Designing an antibody Fv against the phosphocarrier protein HPr

The target was HPr from Alteribacter: MVITCSFRKDRHFSVQKILAIIQTTSRFDSDIYIVNKGISYNLKSVLGVMNLFFTAASGQVFSIKAEGLDAEEAVRALTKQIENTKT

The starting heavy chain (HC) and light chain (LC), each numbered sequentially, were: VH: EVQLVQSGAEVKKPGESLKISCKGSGYTFTEHLIGWVRQMPGKGLEWMGFIHPYKPMTNYAPSFQGQVTISADKSISTAYLQWSSLKASDTAMYYCARIRFTRDTDELDSWGQGTLVTVSS VL: DIQMTQSPSSLSASVGDRVTITCRASQSVRKALAWYQQKPGKAPKLLIYAASSLHSGVPSRFSGSGSGTDFTLTISSLQPEDFATYYCQQLAGYPVTFGQGTKVEIK

Folding the sequences together gives this model.
């Protein structure tokens, strides 16, 4: 029930990209979050996502987790949207 | 226990500069955002912006961009809100708040006691 | 900006009453919504996060509901210490924004 994808932060992450991610995650019922250094960040809430991306190193790889009935659809939508973190 | 302690009330004249402070304790200061919230007399709460004290990094609400400066000194666990030239319309209570992050949401879970700024001729 | 509209702006109630305050967002914020209580001269205190979860130490007479654009804070049996102003806040869009507040007064 937990679906995971990975992405890499590049130096082009901006407030606009963060807001676009939240628009995408907000279309799905699944819980969508990132765990970084023991802290969970809700990908439907803006301040945590801004904090995570402001503090991340360029090139840092994150695992996005989605949990719920539409989790696969959520991960596909996010993967399509996320630049240069393809597997 | 997380605590945010703000500097004392200020009475100023238009055109003067001012820097108010918010000292955090009971948590790792550089790992959390500090937000600033304005409350004008008899009015509601307005988000001004935030700082992440680590690098640091700031972001402002659009209506406050260029109106104030948010900064921090991580060596003393203190965030600041600063005006270069106060206006009478800056008269308000100013709160700092820590943002806690969880899987469920972001939270403004701890607030400073507020700093009353009065700007009058 | 996402506009948050509270209803009513004020209300009068007696101890023991059931009180309901609503908050409407101009666009979906899903469950990224918080409720705060503020007493005169004091800082706001977090009551509810994620639309419906009680913050630590908040009495169970407080409850939150809703998702998307329409949200409700309910106080099931009003107590003397509950006379205050209540604010909702969305945390889905930036800037994060507050409702205009609802003042709960003694009747």
């Amino acid at each position: 029930m937990v679906i995971t994808c990975s992405f890499r932060k590049d130096r082009h992450f901006s407030v606009q990209k963060i807001l676009a991610i939240i628009q995408t995650t907000s279309r799905f019922d699944s819980d969508i979050y990132i765990v970084n250094k023991g802290i969970s960040y809700n990908l439907k809430s803006v301040l945590g996502v801004m904090n995570l991306f402001f503090t991340a190193a360029s090139g840092q790889v994150f695992s996005i987790k989605a949990e719920g009935l539409d989790a696969e659809e959520a991960v596909r939508a996010l993967t399509k949207q996320i630049e240069n973190t393809k597997t | 226990e997380v605590q945010l302690v703000q500097s004392g009330a200020e009475v100023k004249k238009p055109g003067e500069s001012l820097k108010i402070s918010c000292k955090g304790s009971g948590y790792t200061f550089t790992e959390h955002l500090i937000g600033w919230v304005r409350q004008m007399p008899g009015k509601g709460l307005e988000w001004m912006g935030f700082i992440h004290p680590y690098k640091p990094m700031t972001n402002y609400a659009p209506s406050f961009q260029g109106q104030v400066t948010i900064s921090a000194d991580k060596s003393i666990s203190t965030a600041y809100l600063q005006w270069s030239s106060l206006k009478a319309s800056d008269t308000a209570m100013y709160y700092c708040a820590r943002i806690r992050f969880t899987r469920d949401t972001d939270e403004l879970d701890s607030w400073g006691q507020g700093t009353l700024v009065t700007v009058s001729s | 900006d996402i506009q948050m509209t509270q209803s009513p702006s004020s209300l009068s109630a007696s101890v023991g009453d059931r009180v309901t305050i609503t908050c409407r967002a101009s666009q979906s914020v899903r469950k990224a919504l918080a409720w705060y209580q503020q007493k005169p001269g004091k800082a706001p205190k977090l009551l509810i996060y994620a639309a419906s979860s009680l913050h630590s130490g908040v009495p169970s007479r407080f409850s939150g509901s809703g998702s998307g654009t329409d949200f409700t804070l309910t106080i099931s049996s009003l107590q003397p210490e509950d006379f205050a102003t209540y604010y909702c806040q969305q945390l889905a869009g930036y800037p994060v924004t507050f409702g205009q507040g609802t003042k709960v007064e003694i009747k």

All structures and binding effects described here were computed, not measured.

Round 1 made two replacements, LC Ala32→Thr and LC Ala92→Ser. Both alanines only grazed the target, the first at Lys44 and Ser45, the second at Ile22, Lys44 and Val46. The pair was predicted to boost binding, and the variant became the parent sequence. LC Thr32 hydrogen-bonded to the backbone of target Lys44 and rested against Ser45, while LC Ser92 stayed peripheral. A small polar side chain probably suited this target loop, though neither replacement was tested alone.

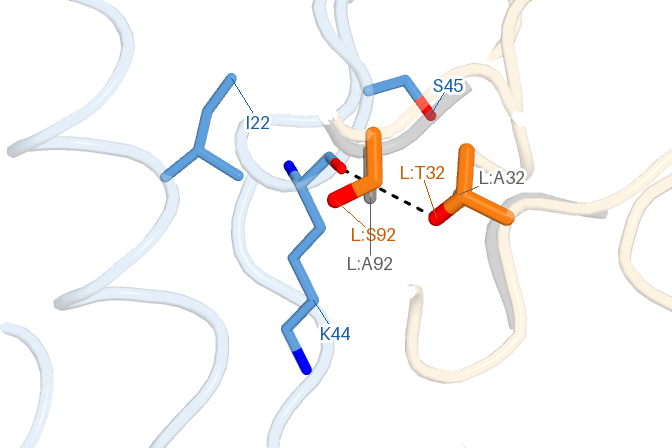
LC Ala92→Ser and Ala32→Thr near target Ile22, Lys44 and Ser45, with old side chains gray, new ones orange and target residues blue. Here and below, any dashes link polar atoms that lie close in one sampled model; some don't hold up in repeat predictions, and the text doesn't count them.

Round 2 combined HC Leu33→Ser, Phe50→Trp and Phe101→Ser. The leucine had touched target Asn51, HC Phe50 had lain against target Leu47 and Met50, and HC Phe101 had covered target Tyr41, Leu47, Gly48 and Asn51. Computed binding went down sharply, and the parent stayed. No reliable complex emerged, perhaps because the serines removed nonpolar surface while tryptophan added bulk beside the target's helix.

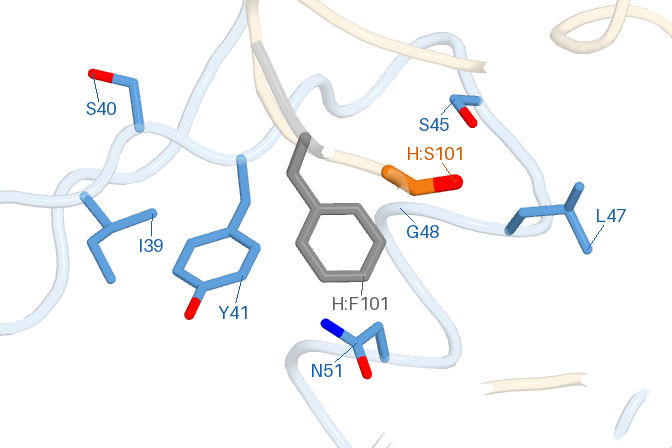
HC Phe101→Ser with target Tyr41, Leu47, Gly48 and Asn51.

Round 3 tried HC Phe50→Ser, HC Leu108→Phe and LC Arg30→Glu. Besides the phenylalanine's contacts with target Leu47 and Met50, the leucine had brushed target Leu47 and the arginine had leaned on target Ser26. The variant scored far below the parent and was dropped. Its placement was uncertain, but serine would leave a hydrophobic patch uncovered, and glutamate would bring negative charge near target Asp29.

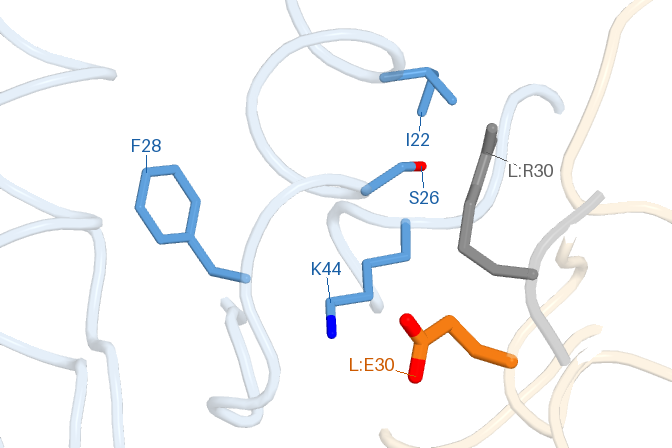
LC Arg30→Glu beside target Ile22, Ser26, Phe28 and Lys44.

Round 4 paired HC Phe50→Trp with HC Phe101→Met, changing two rings that shared target Leu47. This was computed to be strongly unfavorable and was not kept. Again the binding mode was unresolved. Both newcomers were hydrophobic, which suggested that shape mattered too.

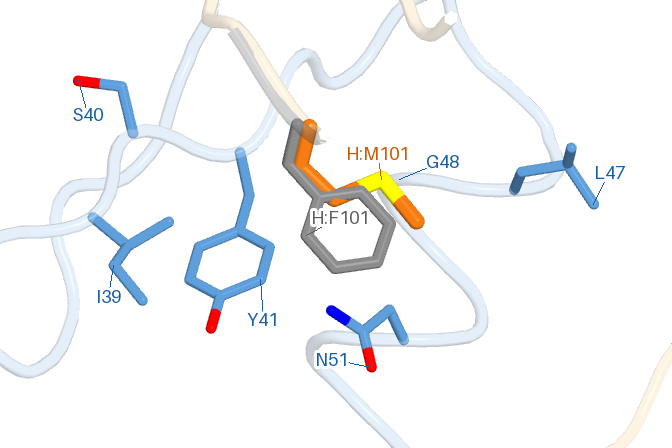
HC Phe101→Met with target Tyr41, Leu47, Gly48 and Asn51.

Round 5 introduced HC Phe50→Tyr, HC Arg103→Tyr and LC Leu91→Arg. The phenylalanine had met target Leu47 and Met50. The arginine had formed salt bridges with target Asp31 and Glu67, lain against Tyr33 and bonded to Asn42 through its backbone. The leucine had shared a backbone hydrogen bond with target Val46. The combination badly underperformed in silico and was discarded. With no trustworthy structure, plausible causes included the loss of positive charge at the acidic pair and its arrival beside hydrophobic target Val46.

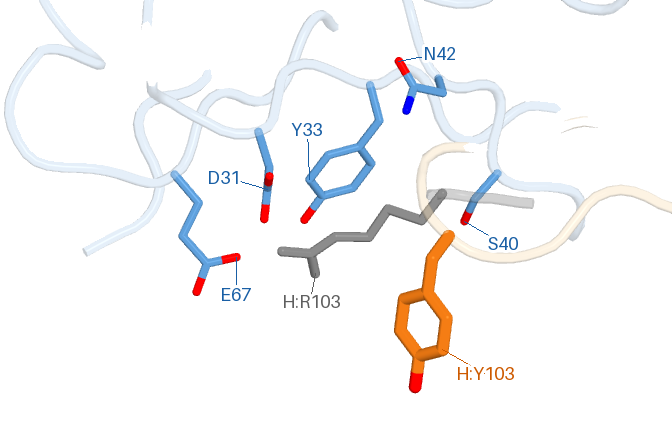
HC Arg103→Tyr, laid onto the earlier design's pose, with target Asp31, Tyr33, Asn42 and Glu67.

Round 6 brought HC Asp106→Glu and LC Arg30→Phe. The aspartate had sat against target Ser45 and Leu47 and hydrogen-bonded to the backbone of Val46, Leu47 and Gly48, while the arginine had touched target Ser26. These replacements were predicted to diminish binding greatly, so the parent stood. The antibody found no dependable position. Backbone NH groups at the start of a helix welcome a carboxylate, and glutamate may have been too long to place its own there.

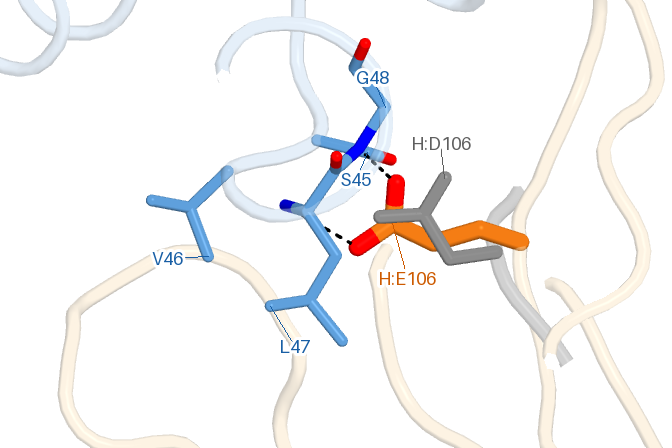
HC Asp106→Glu at target Ser45, Val46, Leu47 and Gly48.

Round 7 tested HC Glu31→Gln, His52→Gln and Ile99→Val. The glutamate had made no lasting contact, the histidine had touched target Thr55, and the isoleucine had touched target Leu47. This variant scored above the parent and replaced it. HC Gln52 hydrogen-bonded to target Asn51 and lay against Phe54 and Thr55, HC Gln31 reached Asn51 through its backbone, and HC Val99 kept the Leu47 contact. HC Phe50 also reached target Phe54. A closer fit along the helix was the likely benefit, though the credit could not be divided.

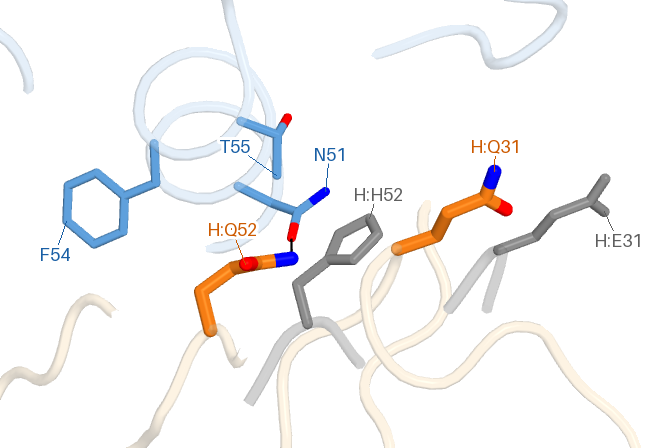
HC His52→Gln and Glu31→Gln with target Asn51, Phe54 and Thr55.

Round 8 made HC Lys55→Met, HC Arg103→Thr and LC Arg30→Ser. The lysine had bonded to the backbone of target Phe54, close to the like-charged Lys9. The HC arginine had engaged target Tyr33, Asn42 and Glu67, and the LC arginine had paired with target Asp29 near Lys44. Computed binding went down, and the variant was set aside. HC Thr103 touched only target Ser40, and the other new residues scarcely reached HPr. The lost salt bridges and hydrogen bonds probably outweighed any relief from charge repulsion.

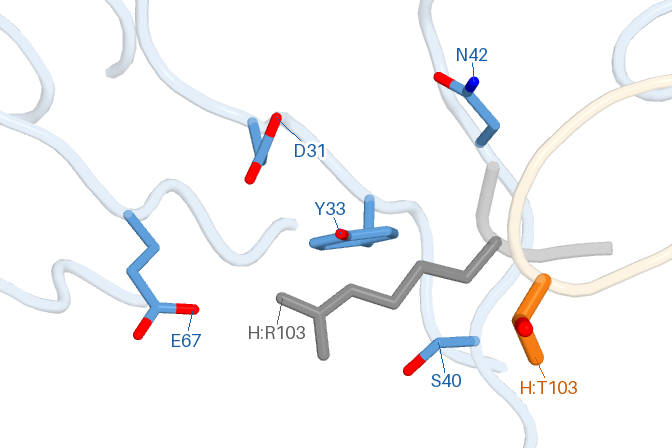
HC Arg103→Thr with target Asp31, Tyr33, Ser40, Asn42 and Glu67.

Round 9 combined HC Asp106→Tyr, LC Thr32→Gln and LC Val96→Tyr. The aspartate had bonded to the backbone of target Leu47 and Gly48, the threonine had touched target Ser45, and the valine had touched target Leu47. The set was computed to be highly unfavorable and went no further. No credible arrangement was found. Larger side chains may have crowded the start of the helix, which also lost its carboxylate partner.

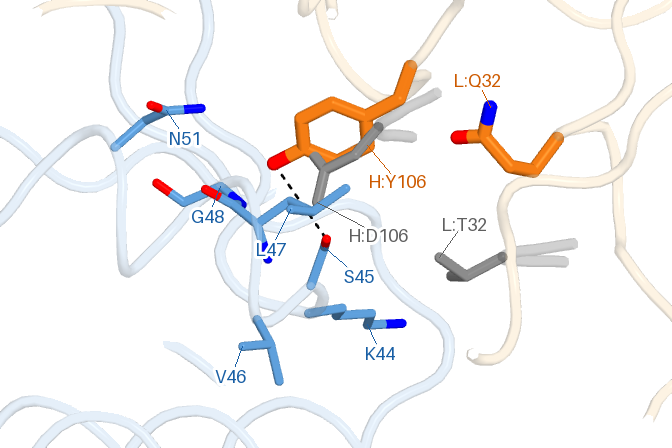
HC Asp106→Tyr and LC Thr32→Gln around target Lys44, Ser45, Leu47 and Gly48.

Round 10 paired HC His32→Ser with HC Arg103→His. The histidine had skimmed target Asn51, and the arginine had held target Tyr33, Asn42 and Glu67. The variant underperformed in silico, leaving the parent in place. HC Ser32 remained marginal, and HC His103 made only faint contacts. Shorter and mostly uncharged, histidine lost the salt bridge, which likely explained the decline.

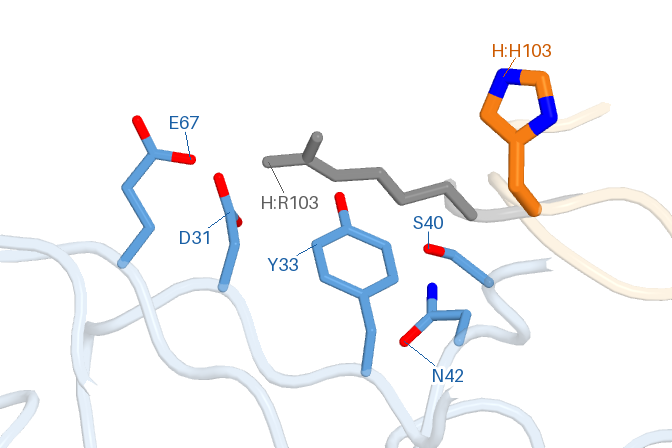
HC Arg103→His with target Asp31, Tyr33, Asn42 and Glu67.

Round 11 tried HC Asp106→Met and LC Ser92→Ile. The aspartate had anchored the backbone of target Leu47 and Gly48, while the serine had only brushed target Ile22, Ser26, Lys44 and Val46. The result scored well below the parent and was rejected. The complex could not be modelled reliably. Methionine, like the earlier glutamate and tyrosine, presumably could not reproduce the aspartate's short-range hydrogen bonds.

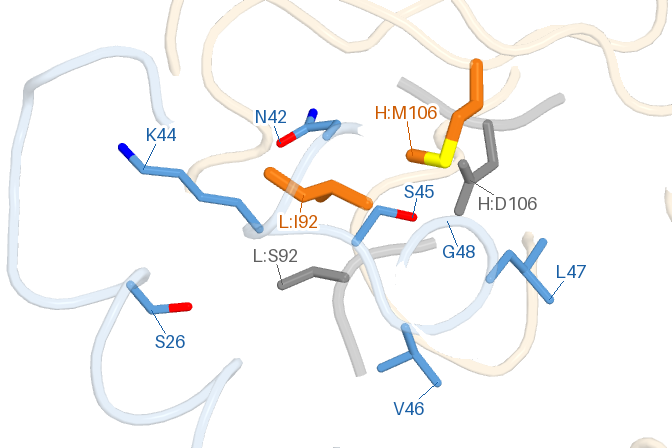
HC Asp106→Met and LC Ser92→Ile with target Ser26, Lys44, Val46, Leu47 and Gly48.

Round 12 introduced HC Val99→Ile, HC Arg103→Ser and LC Ser92→Thr. The valine had touched target Leu47, the arginine target Tyr33, Asn42 and Glu67, and the serine had lain loosely near target Ile22 and Lys44. Computed binding went down steeply, and the parent was retained. HC Ile99 and LC Thr92 kept similar contacts, but HC Ser103 lost the salt bridge, and HC Phe101 slipped off target Tyr41. Losing the arginine probably hurt, although the contacts did not fully explain so large a drop.

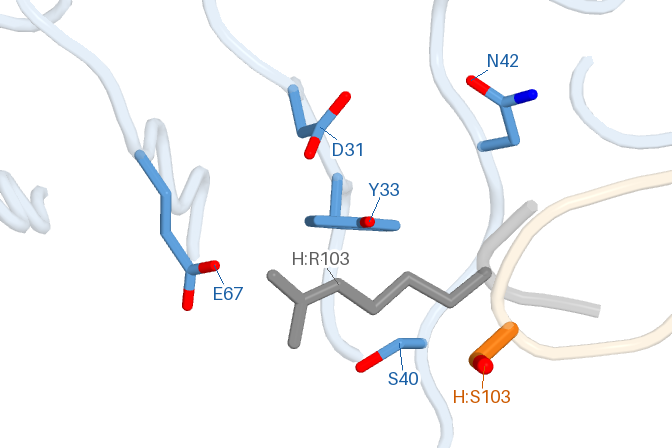
HC Arg103→Ser with target Asp31, Tyr33, Asn42 and Glu67.

Round 13 made HC Gln31→Ser, HC Thr105→Gly and LC Leu91→Phe. The glutamine and leucine had formed backbone hydrogen bonds with target Asn51 and Val46, respectively, and the threonine had grazed target Asn42 and Ser45. The variant outperformed the parent in silico and became the new parent sequence. Both backbone bonds survived, HC Gly105 stayed marginal, and LC Phe91 added contact with target Leu47. Fuller burial of that leucine was a plausible reason, though not an isolated one.

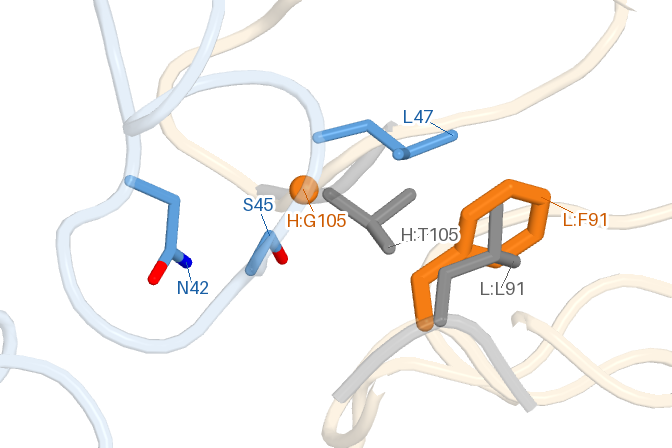
LC Leu91→Phe and HC Thr105→Gly with target Asn42, Ser45 and Leu47.

Round 14 tested HC His32→Phe and LC Arg30→Ser. The histidine had brushed target Ile39 and Asn51. The arginine had bonded to the backbone of target Ser26 and Phe28 and formed a salt bridge with Asp29, close to Lys44. Computed binding was essentially unchanged, and the parent stayed. Both new residues made only slight contact. The arginine's bonds may have been offset by repulsion from target Lys44, which would point to the HC replacements as the larger cost in round 8.

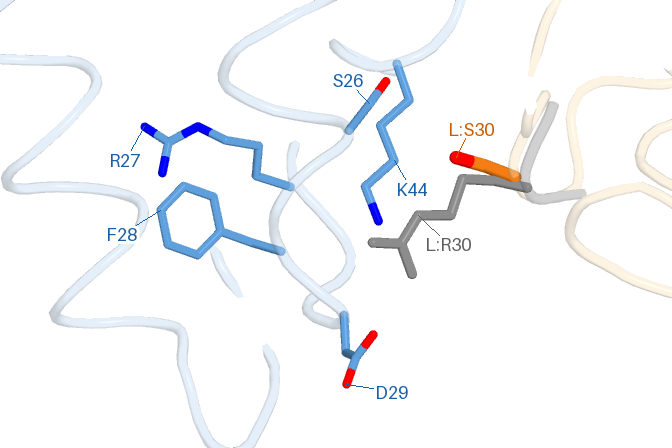
LC Arg30→Ser with target Ser26, Phe28, Asp29 and Lys44.

Round 15 combined HC Pro56→Gly, Thr58→Ser and Phe101→His. Only the phenylalanine had steadily touched the target, at Tyr41, Leu47, Gly48 and Asn51. The variant scored about level with the parent and was not adopted. HC Gly56 and Ser58 remained out of contact, while HC His101 gave up target Leu47, kept the other neighbors and hydrogen-bonded to Asn51. A flat ring seemed sufficient here, with the new bond perhaps compensating for the lost contact.

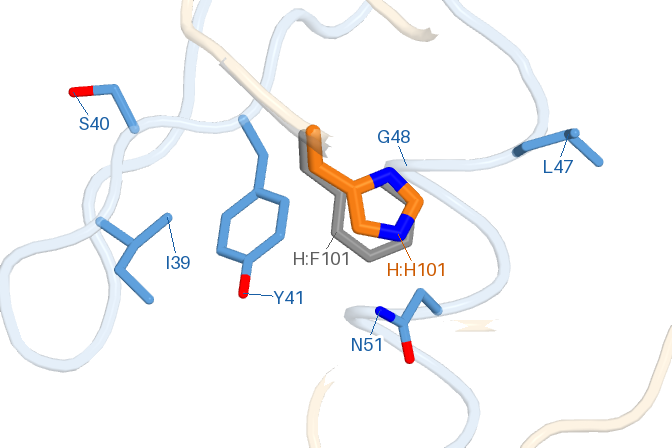
HC Phe101→His with target Tyr41, Leu47, Gly48 and Asn51.

Round 16 brought HC Ser31→Leu, Phe101→Ala and Arg103→Trp. The serine's backbone had bonded to target Asn51, the phenylalanine had spanned target Tyr41 and the helix, and the arginine had engaged target Asp31, Tyr33, Asn42 and Glu67. The set was predicted to diminish binding severely and was dropped. HC Leu31 kept its bond and reached target Ile39, but HC Ala101 hardly met HPr, and HC Trp103 lay against target Asp31 and Tyr33 without salt bridges. Losing both ring and charge was the likely cause.

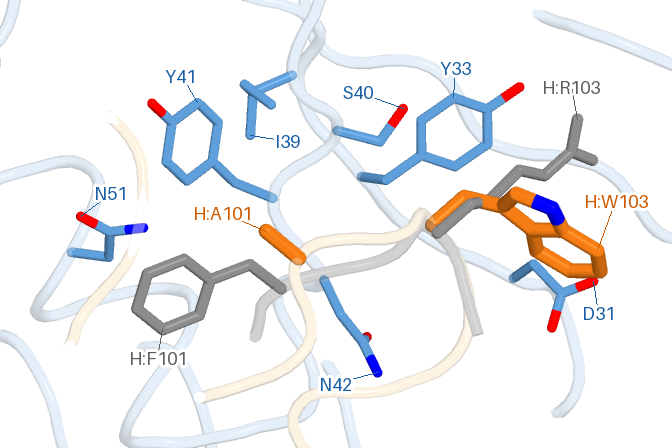
HC Arg103→Trp and Phe101→Ala with target Asp31, Tyr33, Tyr41 and Asn51.

The best design came from round 13 and carried forward the replacements of rounds 1 and 7. It scored far above the starting antibody, with a confidently predicted interface.

Its sequences were: VH: EVQLVQSGAEVKKPGESLKISCKGSGYTFTSHLIGWVRQMPGKGLEWMGFIQPYKPMTNYAPSFQGQVTISADKSISTAYLQWSSLKASDTAMYYCARVRFTRDGDELDSWGQGTLVTVSS VL: DIQMTQSPSSLSASVGDRVTITCRASQSVRKTLAWYQQKPGKAPKLLIYAASSLHSGVPSRFSGSGSGTDFTLTISSLQPEDFATYYCQQFSGYPVTFGQGTKVEIK

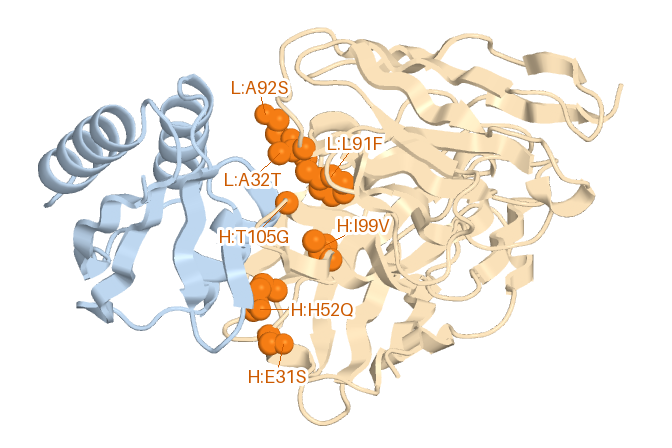
The final complex, with HPr pale blue, the antibody pale orange and side chains that differ from the start as orange spheres.

The predictions favored a hydrophobic enclosure for target Leu47, built from HC Leu33, Trp47, Phe50, Val99 and Phe101 and LC Phe91, Tyr94 and Val96, with HC Phe50 also covering target Met50 and Phe54. They favored a short carboxylate, HC Asp106, at the backbone of target Val46 to Gly48, and a long positive side chain, HC Arg103, at target Asp31 and Glu67. A ring at HC 101, an amide at HC 52 facing target Asn51, and small polar residues at LC 32 and 92 completed the preferred pattern, while LC Arg30 could give way to serine.

Every variant that replaced HC Phe50, Arg103 or Asp106 lost predicted binding, as did those that removed the ring at HC 101, enlarged LC Thr32 or Ser92, or put arginine at LC 91. These replacements always came with others, so they are best read as changes the predictions counsel against, with their individual costs unknown.